Interviewer: The target is a DUF2442 domain-containing protein from Bacillota: MEIGLREIKTVYPIGNHHLILEFDEDDYRVVDIRPFLRGPMFEPLMDGAFFKRARVDHESGTVTWPNGADLDPQVLYENSVPLKLRSVERKNIRFRR

The starting binder is a nanobody: QVQLVESGGGLVQAGGSLRLSCGASGTIRIPRRMGWYRQASGKQRELVASISSYGSPYYADSVKGRFTISRDNAKNTVYLQMNSLKPEDTAVYYCKARYPEGYSSEAYWGQGTQVTVSS

Predicted starting complex, target first:
């Protein structure tokens, strides 16, 4: 198991308590964090405005909110799905011209 | 019962070097992240350097090029090599280790070690 080998580079909070996460340059994932919103530390995240204050933080090494709540990068990855972008394999579209 | 024990602080002349060590005991787990913070008298505590479980370091701008963080996962220990020390580096230095806990994490702090840099 490669615990600790995944780093989150960027987080984009979006509606319905979903996060878009960038792990490696081309590895974007979407995760629904509602299953984790339990207990006093995480219940404030139910408020959409507070939820949107998510940041990647060098102290925590992951997604963190202003109250100190964080979510483990491996947990986030394992509960995420790939964000499927149409890959533009730049087959040198201009090259063909 | 994670305990962090710091060592290596002391008094040094400007331009000198010190090596801080912090050992973690009470667990065999590898922390997700370990780091060094410092607090000068009358100032807020600030992050100096941190390092992930696989060795990816972070440095505050004020110490880049002078300080080096490293870790030995087999010994559950983090090090801070401090070179070219300046009087501004005078502070209590604290070790911190952050471990996965449930879906989140929990942080532990050492007691601090004094570093004093004389001019």

With each chain numbered sequentially, how do they fit together?

Designer: Structures and outcomes here are computed, with each swap's effect inferred from the modelled interface rather than measured. In CDR1, R32 forms salt bridges with target D70 and D72. In CDR2, Y54 lies along target G4, L5 and E7. In CDR3, Y103 rests against target F36 and V75, while S104 and S105 hydrogen-bond to target D70.

Interviewer: What does S105→T do?

Designer: It ranks higher and becomes the current lead. Threonine keeps serine's hydrogen bonds to target D70 and adds contact with D72, plausibly through its extra methyl group. That seems to outweigh binder R32 losing its bridge to target D70.

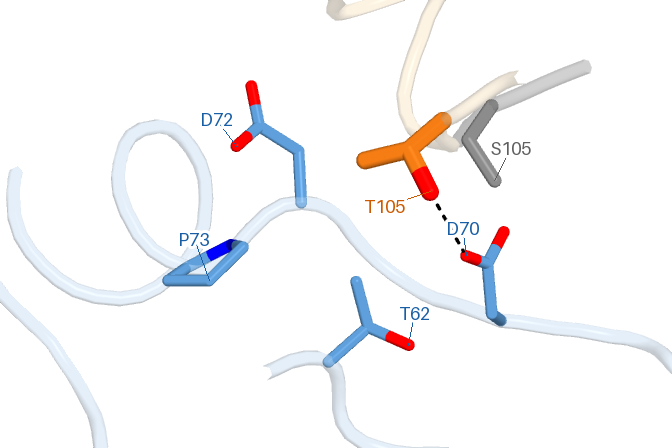
S105→T near target D70 and D72, with the old side chain gray, the new one orange and target residues blue. In every panel, a dashed line is a polar contact in that particular model; some don't hold up in repeat predictions, and the text doesn't count them.

Interviewer: And Y54→L, in CDR2?

Designer: The modelled interface improves, so leucine stays. In the lead, tyrosine touched target E7 and hydrogen-bonded to D24. Leucine trades D24 for target L5, perhaps a better partner for a nonpolar side chain.

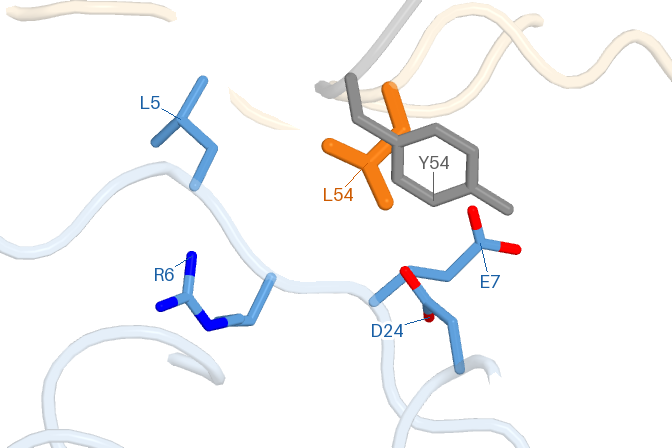
Y54→L near target L5, E7 and D24.

Interviewer: What about R29→Y, R33→G and R98→K together?

Designer: They are predicted to strengthen binding, and all enter the current lead. Y29 meets target E2, where arginine had no lasting contact, and binder I30 and R32 engage E2 too. G33 gives up a hydrogen bond to target H58, while K98 bridges to target D57 instead of D70. The new CDR1 grip may explain the gain, but no single swap can take credit.

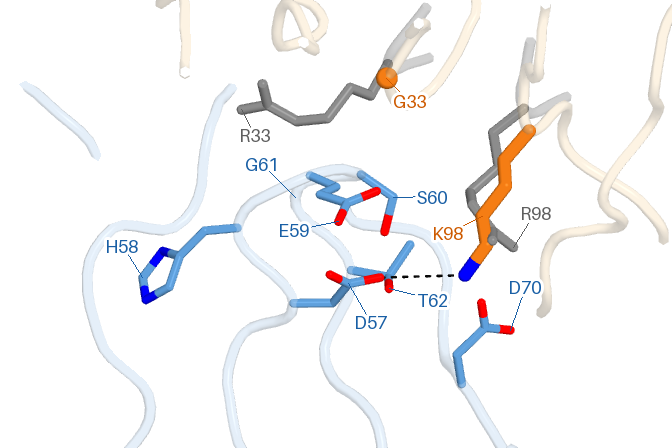
R98→K and R33→G near target D57, H58, S60 and D70.

Interviewer: How does S56→R fare?

Designer: It ranks about level, so the lead stands. Serine only grazed target E7, and arginine forms a salt bridge with it. Water may compete for those charges, leaving little net gain.

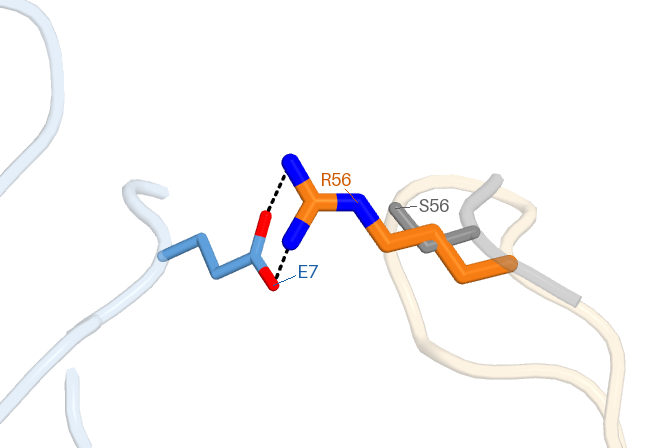
S56→R near target E7.

Interviewer: Next, K98→D with Y103→K?

Designer: The mutant ranks far lower, and its placement becomes uncertain. Aspartate would put a negative charge where lysine paired with target D57, and K103 would bring a charge to nonpolar target F36 and V75. Either could be responsible.

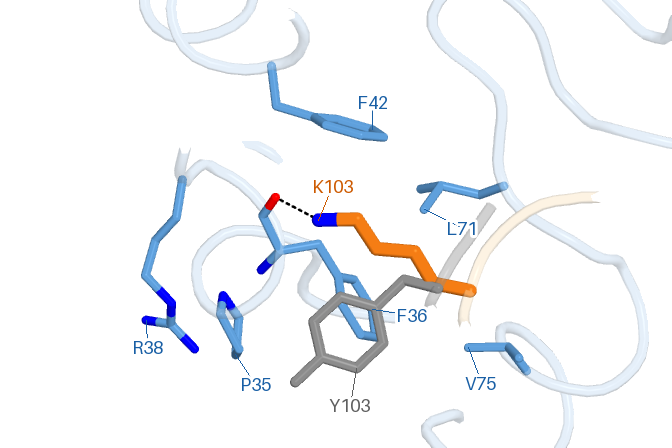
Y103→K near target F36, L71 and V75.

Interviewer: What of G33→S, S56→T and P100→K?

Designer: They are expected to hurt. S33 sits closer against target E59 and S60, T56 hydrogen-bonds to target E7, and K100 touches target D72 as proline did. However, binder I30 loses its backbone bond to target E2, and binder R32 leaves target L5 and S60, which may cost more.

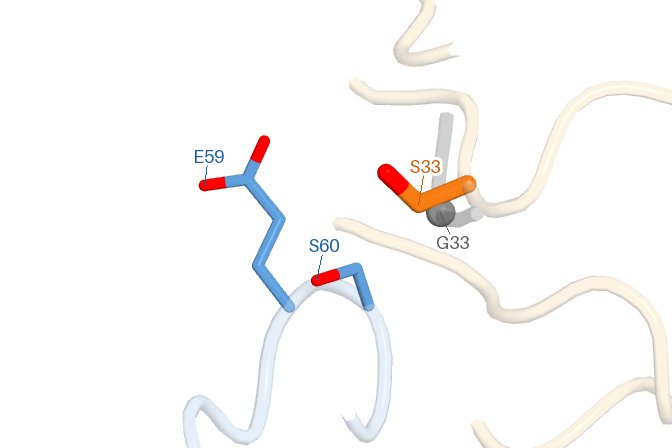
G33→S near target E59 and S60.

Interviewer: And R32→I alone?

Designer: It is predicted to weaken binding. Arginine bridged target E2 and D72, whereas isoleucine only leans on target S60 and P73. Binder Y29 and I30 also release target E2, suggesting that the long, positive side chain holds CDR1 in place.

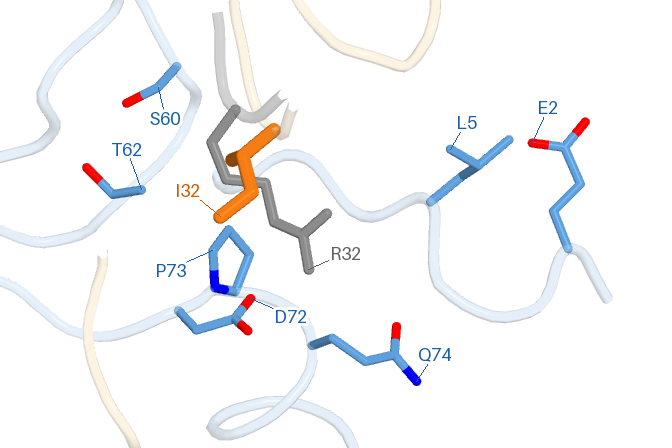
R32→I near target E2, S60, D72 and P73.

Interviewer: What happens with I28→V, I30→V and S53→R?

Designer: The modelled interface deteriorates. R53 keeps contact with target L5 and adds a backbone bond to E7, but neither valine holds the target, whereas I30 gripped E2 and L5. Binder Y29 and R32 lose target E2 as well. Shorter side chains or the bulky arginine could have displaced the loop.

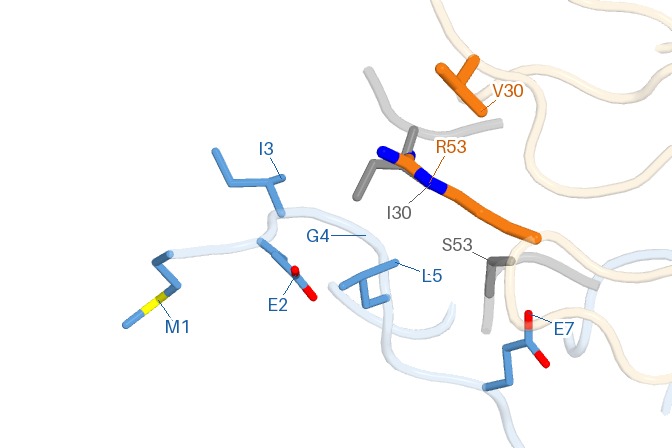
S53→R and I30→V near target E2, L5 and E7.

Interviewer: Take Y29→W with T105→N.

Designer: That pair ranks lower. W29 loses tyrosine's contact with target E2. N105 keeps the backbone bond to target D70, but its side chain bonds to D72 instead. Their effects can't be separated here.

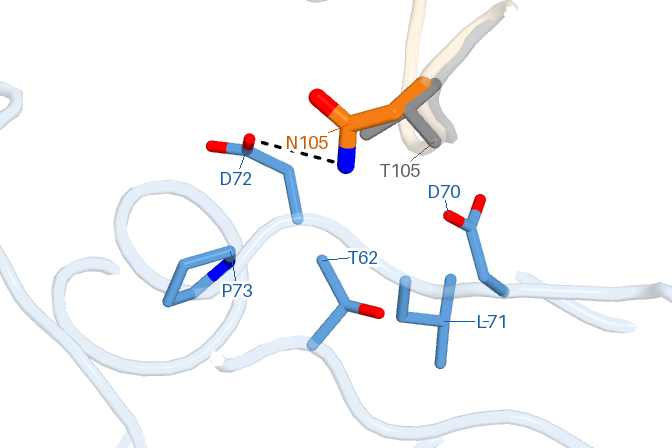
T105→N near target D70 and D72.

Interviewer: How about G33→R, L54→K and Y103→W?

Designer: They are predicted to diminish binding sharply. Yet R33 hydrogen-bonds to the backbone of target H58 and E59, K54 trades target E7 for a salt bridge with D24, and W103 keeps tyrosine's contacts. Binder R32 leaves target S60, but the contacts don't explain so large a drop.

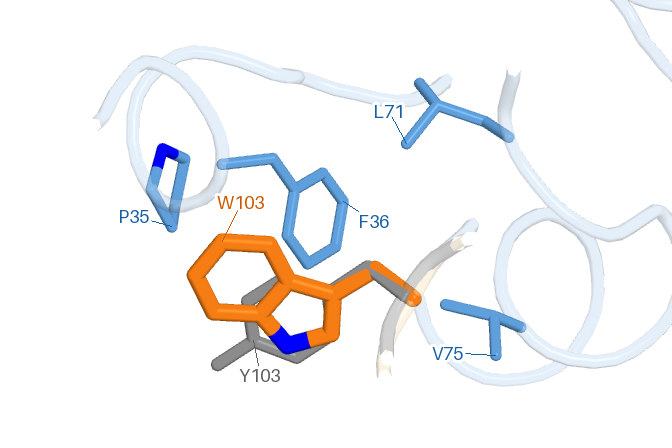
Y103→W near target F36 and V75.

Interviewer: And T105→K?

Designer: It ranks far lower, with no reliable binding arrangement. Lysine might seem suited to acidic target D70 and D72, but it lacks the short hydroxyl group with which serine and threonine bond to D70, and may be too long to fit.

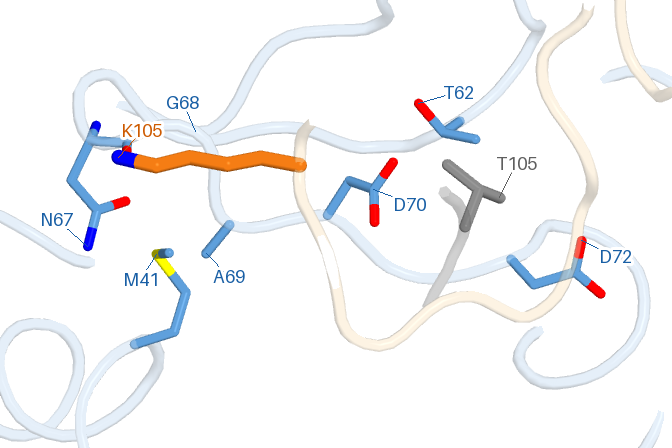
T105→K laid onto the earlier design's pose, near target T62, D70 and D72.

Interviewer: What do S53→G, P100→L and G102→D do?

Designer: The modelled interface deteriorates badly. G53 retains little of serine's contact with target L5, L100 still touches target D72, and D102, like glycine, only brushes target V75. Binder Y29 and I30 lose target E2. Replacing proline and glycine may also reshape CDR3, though the cause is unresolved.

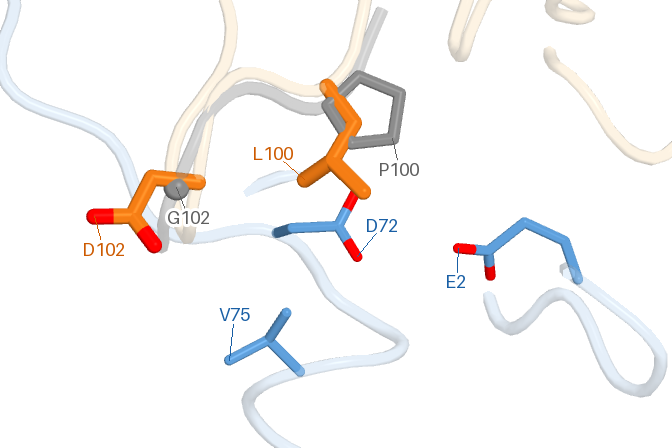
P100→L and G102→D near target E2, D72 and V75.

Interviewer: Now L54→I, S56→G and Y103→I?

Designer: The ranking is essentially unchanged, and the lead stays. I54 adds a backbone bond to target E7, while G56 makes no lasting contact. I103 keeps tyrosine's contacts and also reaches target F42 and L71, so this nonpolar patch apparently doesn't require an aromatic ring.

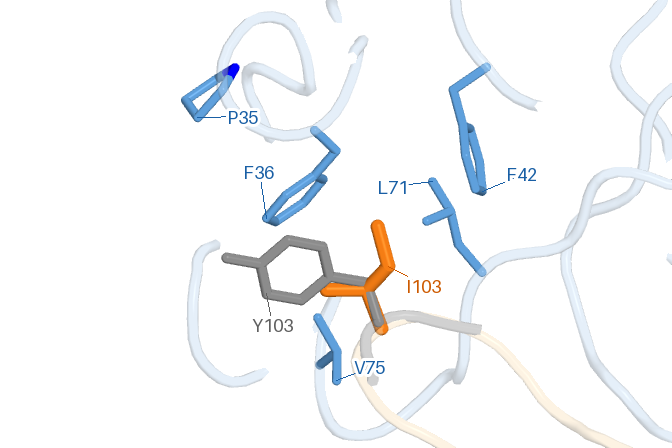
Y103→I near target F36, F42, L71 and V75.

Interviewer: And I28→T, Y29→R and L54→G?

Designer: These are predicted to weaken binding. G54 replaces leucine's packing against target E7 with a backbone bond. T28 and R29 make no lasting contact, and binder I30 and R32 let go of target E2. Again, a lower rank accompanies a loosened CDR1.

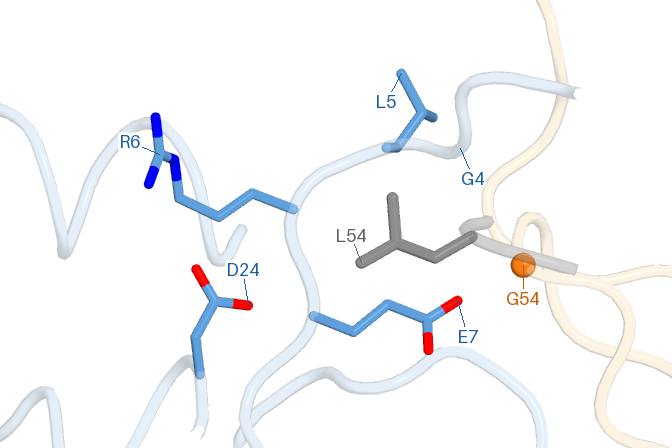
L54→G near target L5, E7 and D24.

Interviewer: What about S104→G with A107→D?

Designer: The pair is expected to help, and this mutant becomes the current lead. G104 gives up serine's hydrogen bond to target D70, and position 107 has no stable contact before or after. Elsewhere, binder I30 reaches target G4, and binder S52 and S53 engage target E59, though binder K98 loses its bridge to target D57. The nanobody may be settling differently, through either swap or both.

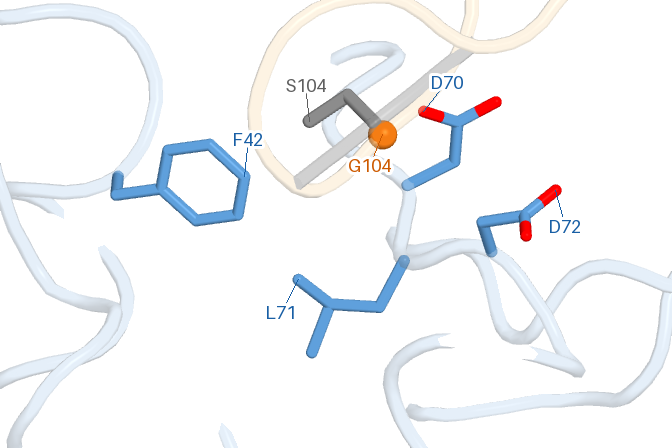
S104→G near target D70, L71 and D72.

Interviewer: How does I28→T do on that lead?

Designer: It makes no real difference to the ranking, so isoleucine stays. Both residues bond to target E2 backbone to backbone, which probably makes the side chain less important.

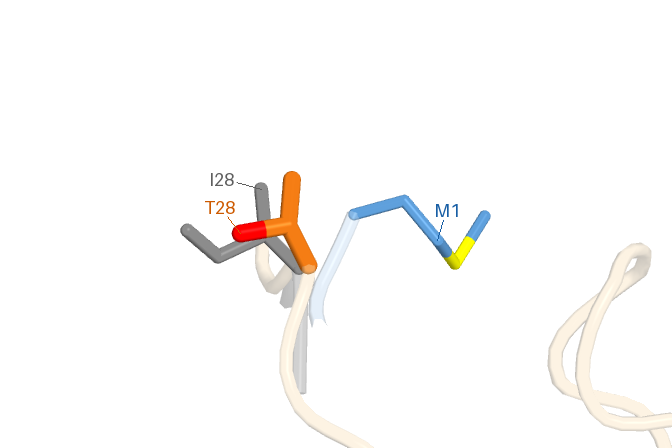
I28→T near target M1.

Interviewer: And Y29→W alone?

Designer: It ranks lower. Tryptophan still touches target E2, but binder I28 loses its backbone bond there and binder I30 leaves target G4. The larger ring may nudge the loop out of register.

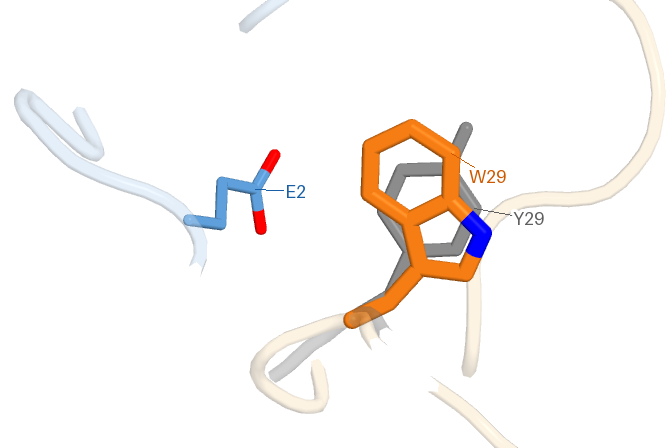
Y29→W near target E2.

Interviewer: What about Y29→N?

Designer: That is predicted to diminish binding greatly. Asparagine doesn't hold target E2, and binder I28 and I30 lose it too. Tyrosine's ring seems well sized to support its neighbours' backbone bonds.

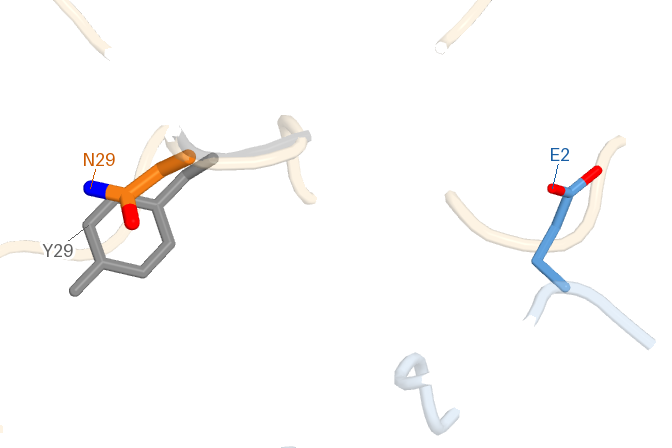
Y29→N near target E2.

Interviewer: Which design comes out best?

Designer: The one carrying R29→Y, R33→G, Y54→L, R98→K, S104→G, S105→T and A107→D. It ranks far above the start, with a confidently modelled interface: QVQLVESGGGLVQAGGSLRLSCGASGTIYIPRGMGWYRQASGKQRELVASISSLGSPYYADSVKGRFTISRDNAKNTVYLQMNSLKPEDTAVYYCKAKYPEGYGTEDYWGQGTQVTVSS

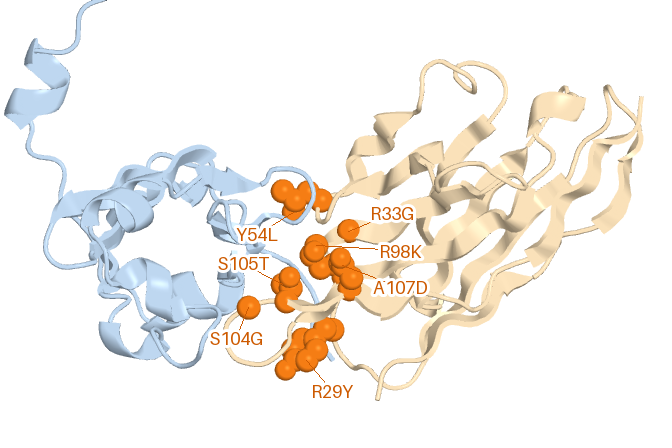
The final complex, with the target pale blue, the binder pale orange and side chains that differ from the start as orange spheres.

Interviewer: So what does this target want from a binder?

Designer: The predictions favor a CDR1 fastened to target E2, using backbone bonds from binder positions 28 and 30, tyrosine at 29, and arginine at 32 bridging target E2 and D72. In CDR2, they favor serines along target E59 and S60, with leucine or perhaps isoleucine at 54 beside target E7. In CDR3, they favor a hydrophobic residue at 103, tyrosine or isoleucine, against target F36 and V75, and threonine at 105 bonding to target D70.

They disfavor lysine at binder position 105, isoleucine at 32, and tryptophan or asparagine at 29. Adding positive charge just because the target is acidic is not reliably expected to help, and new contacts seldom appear to make up for loosening CDR1 from target E2.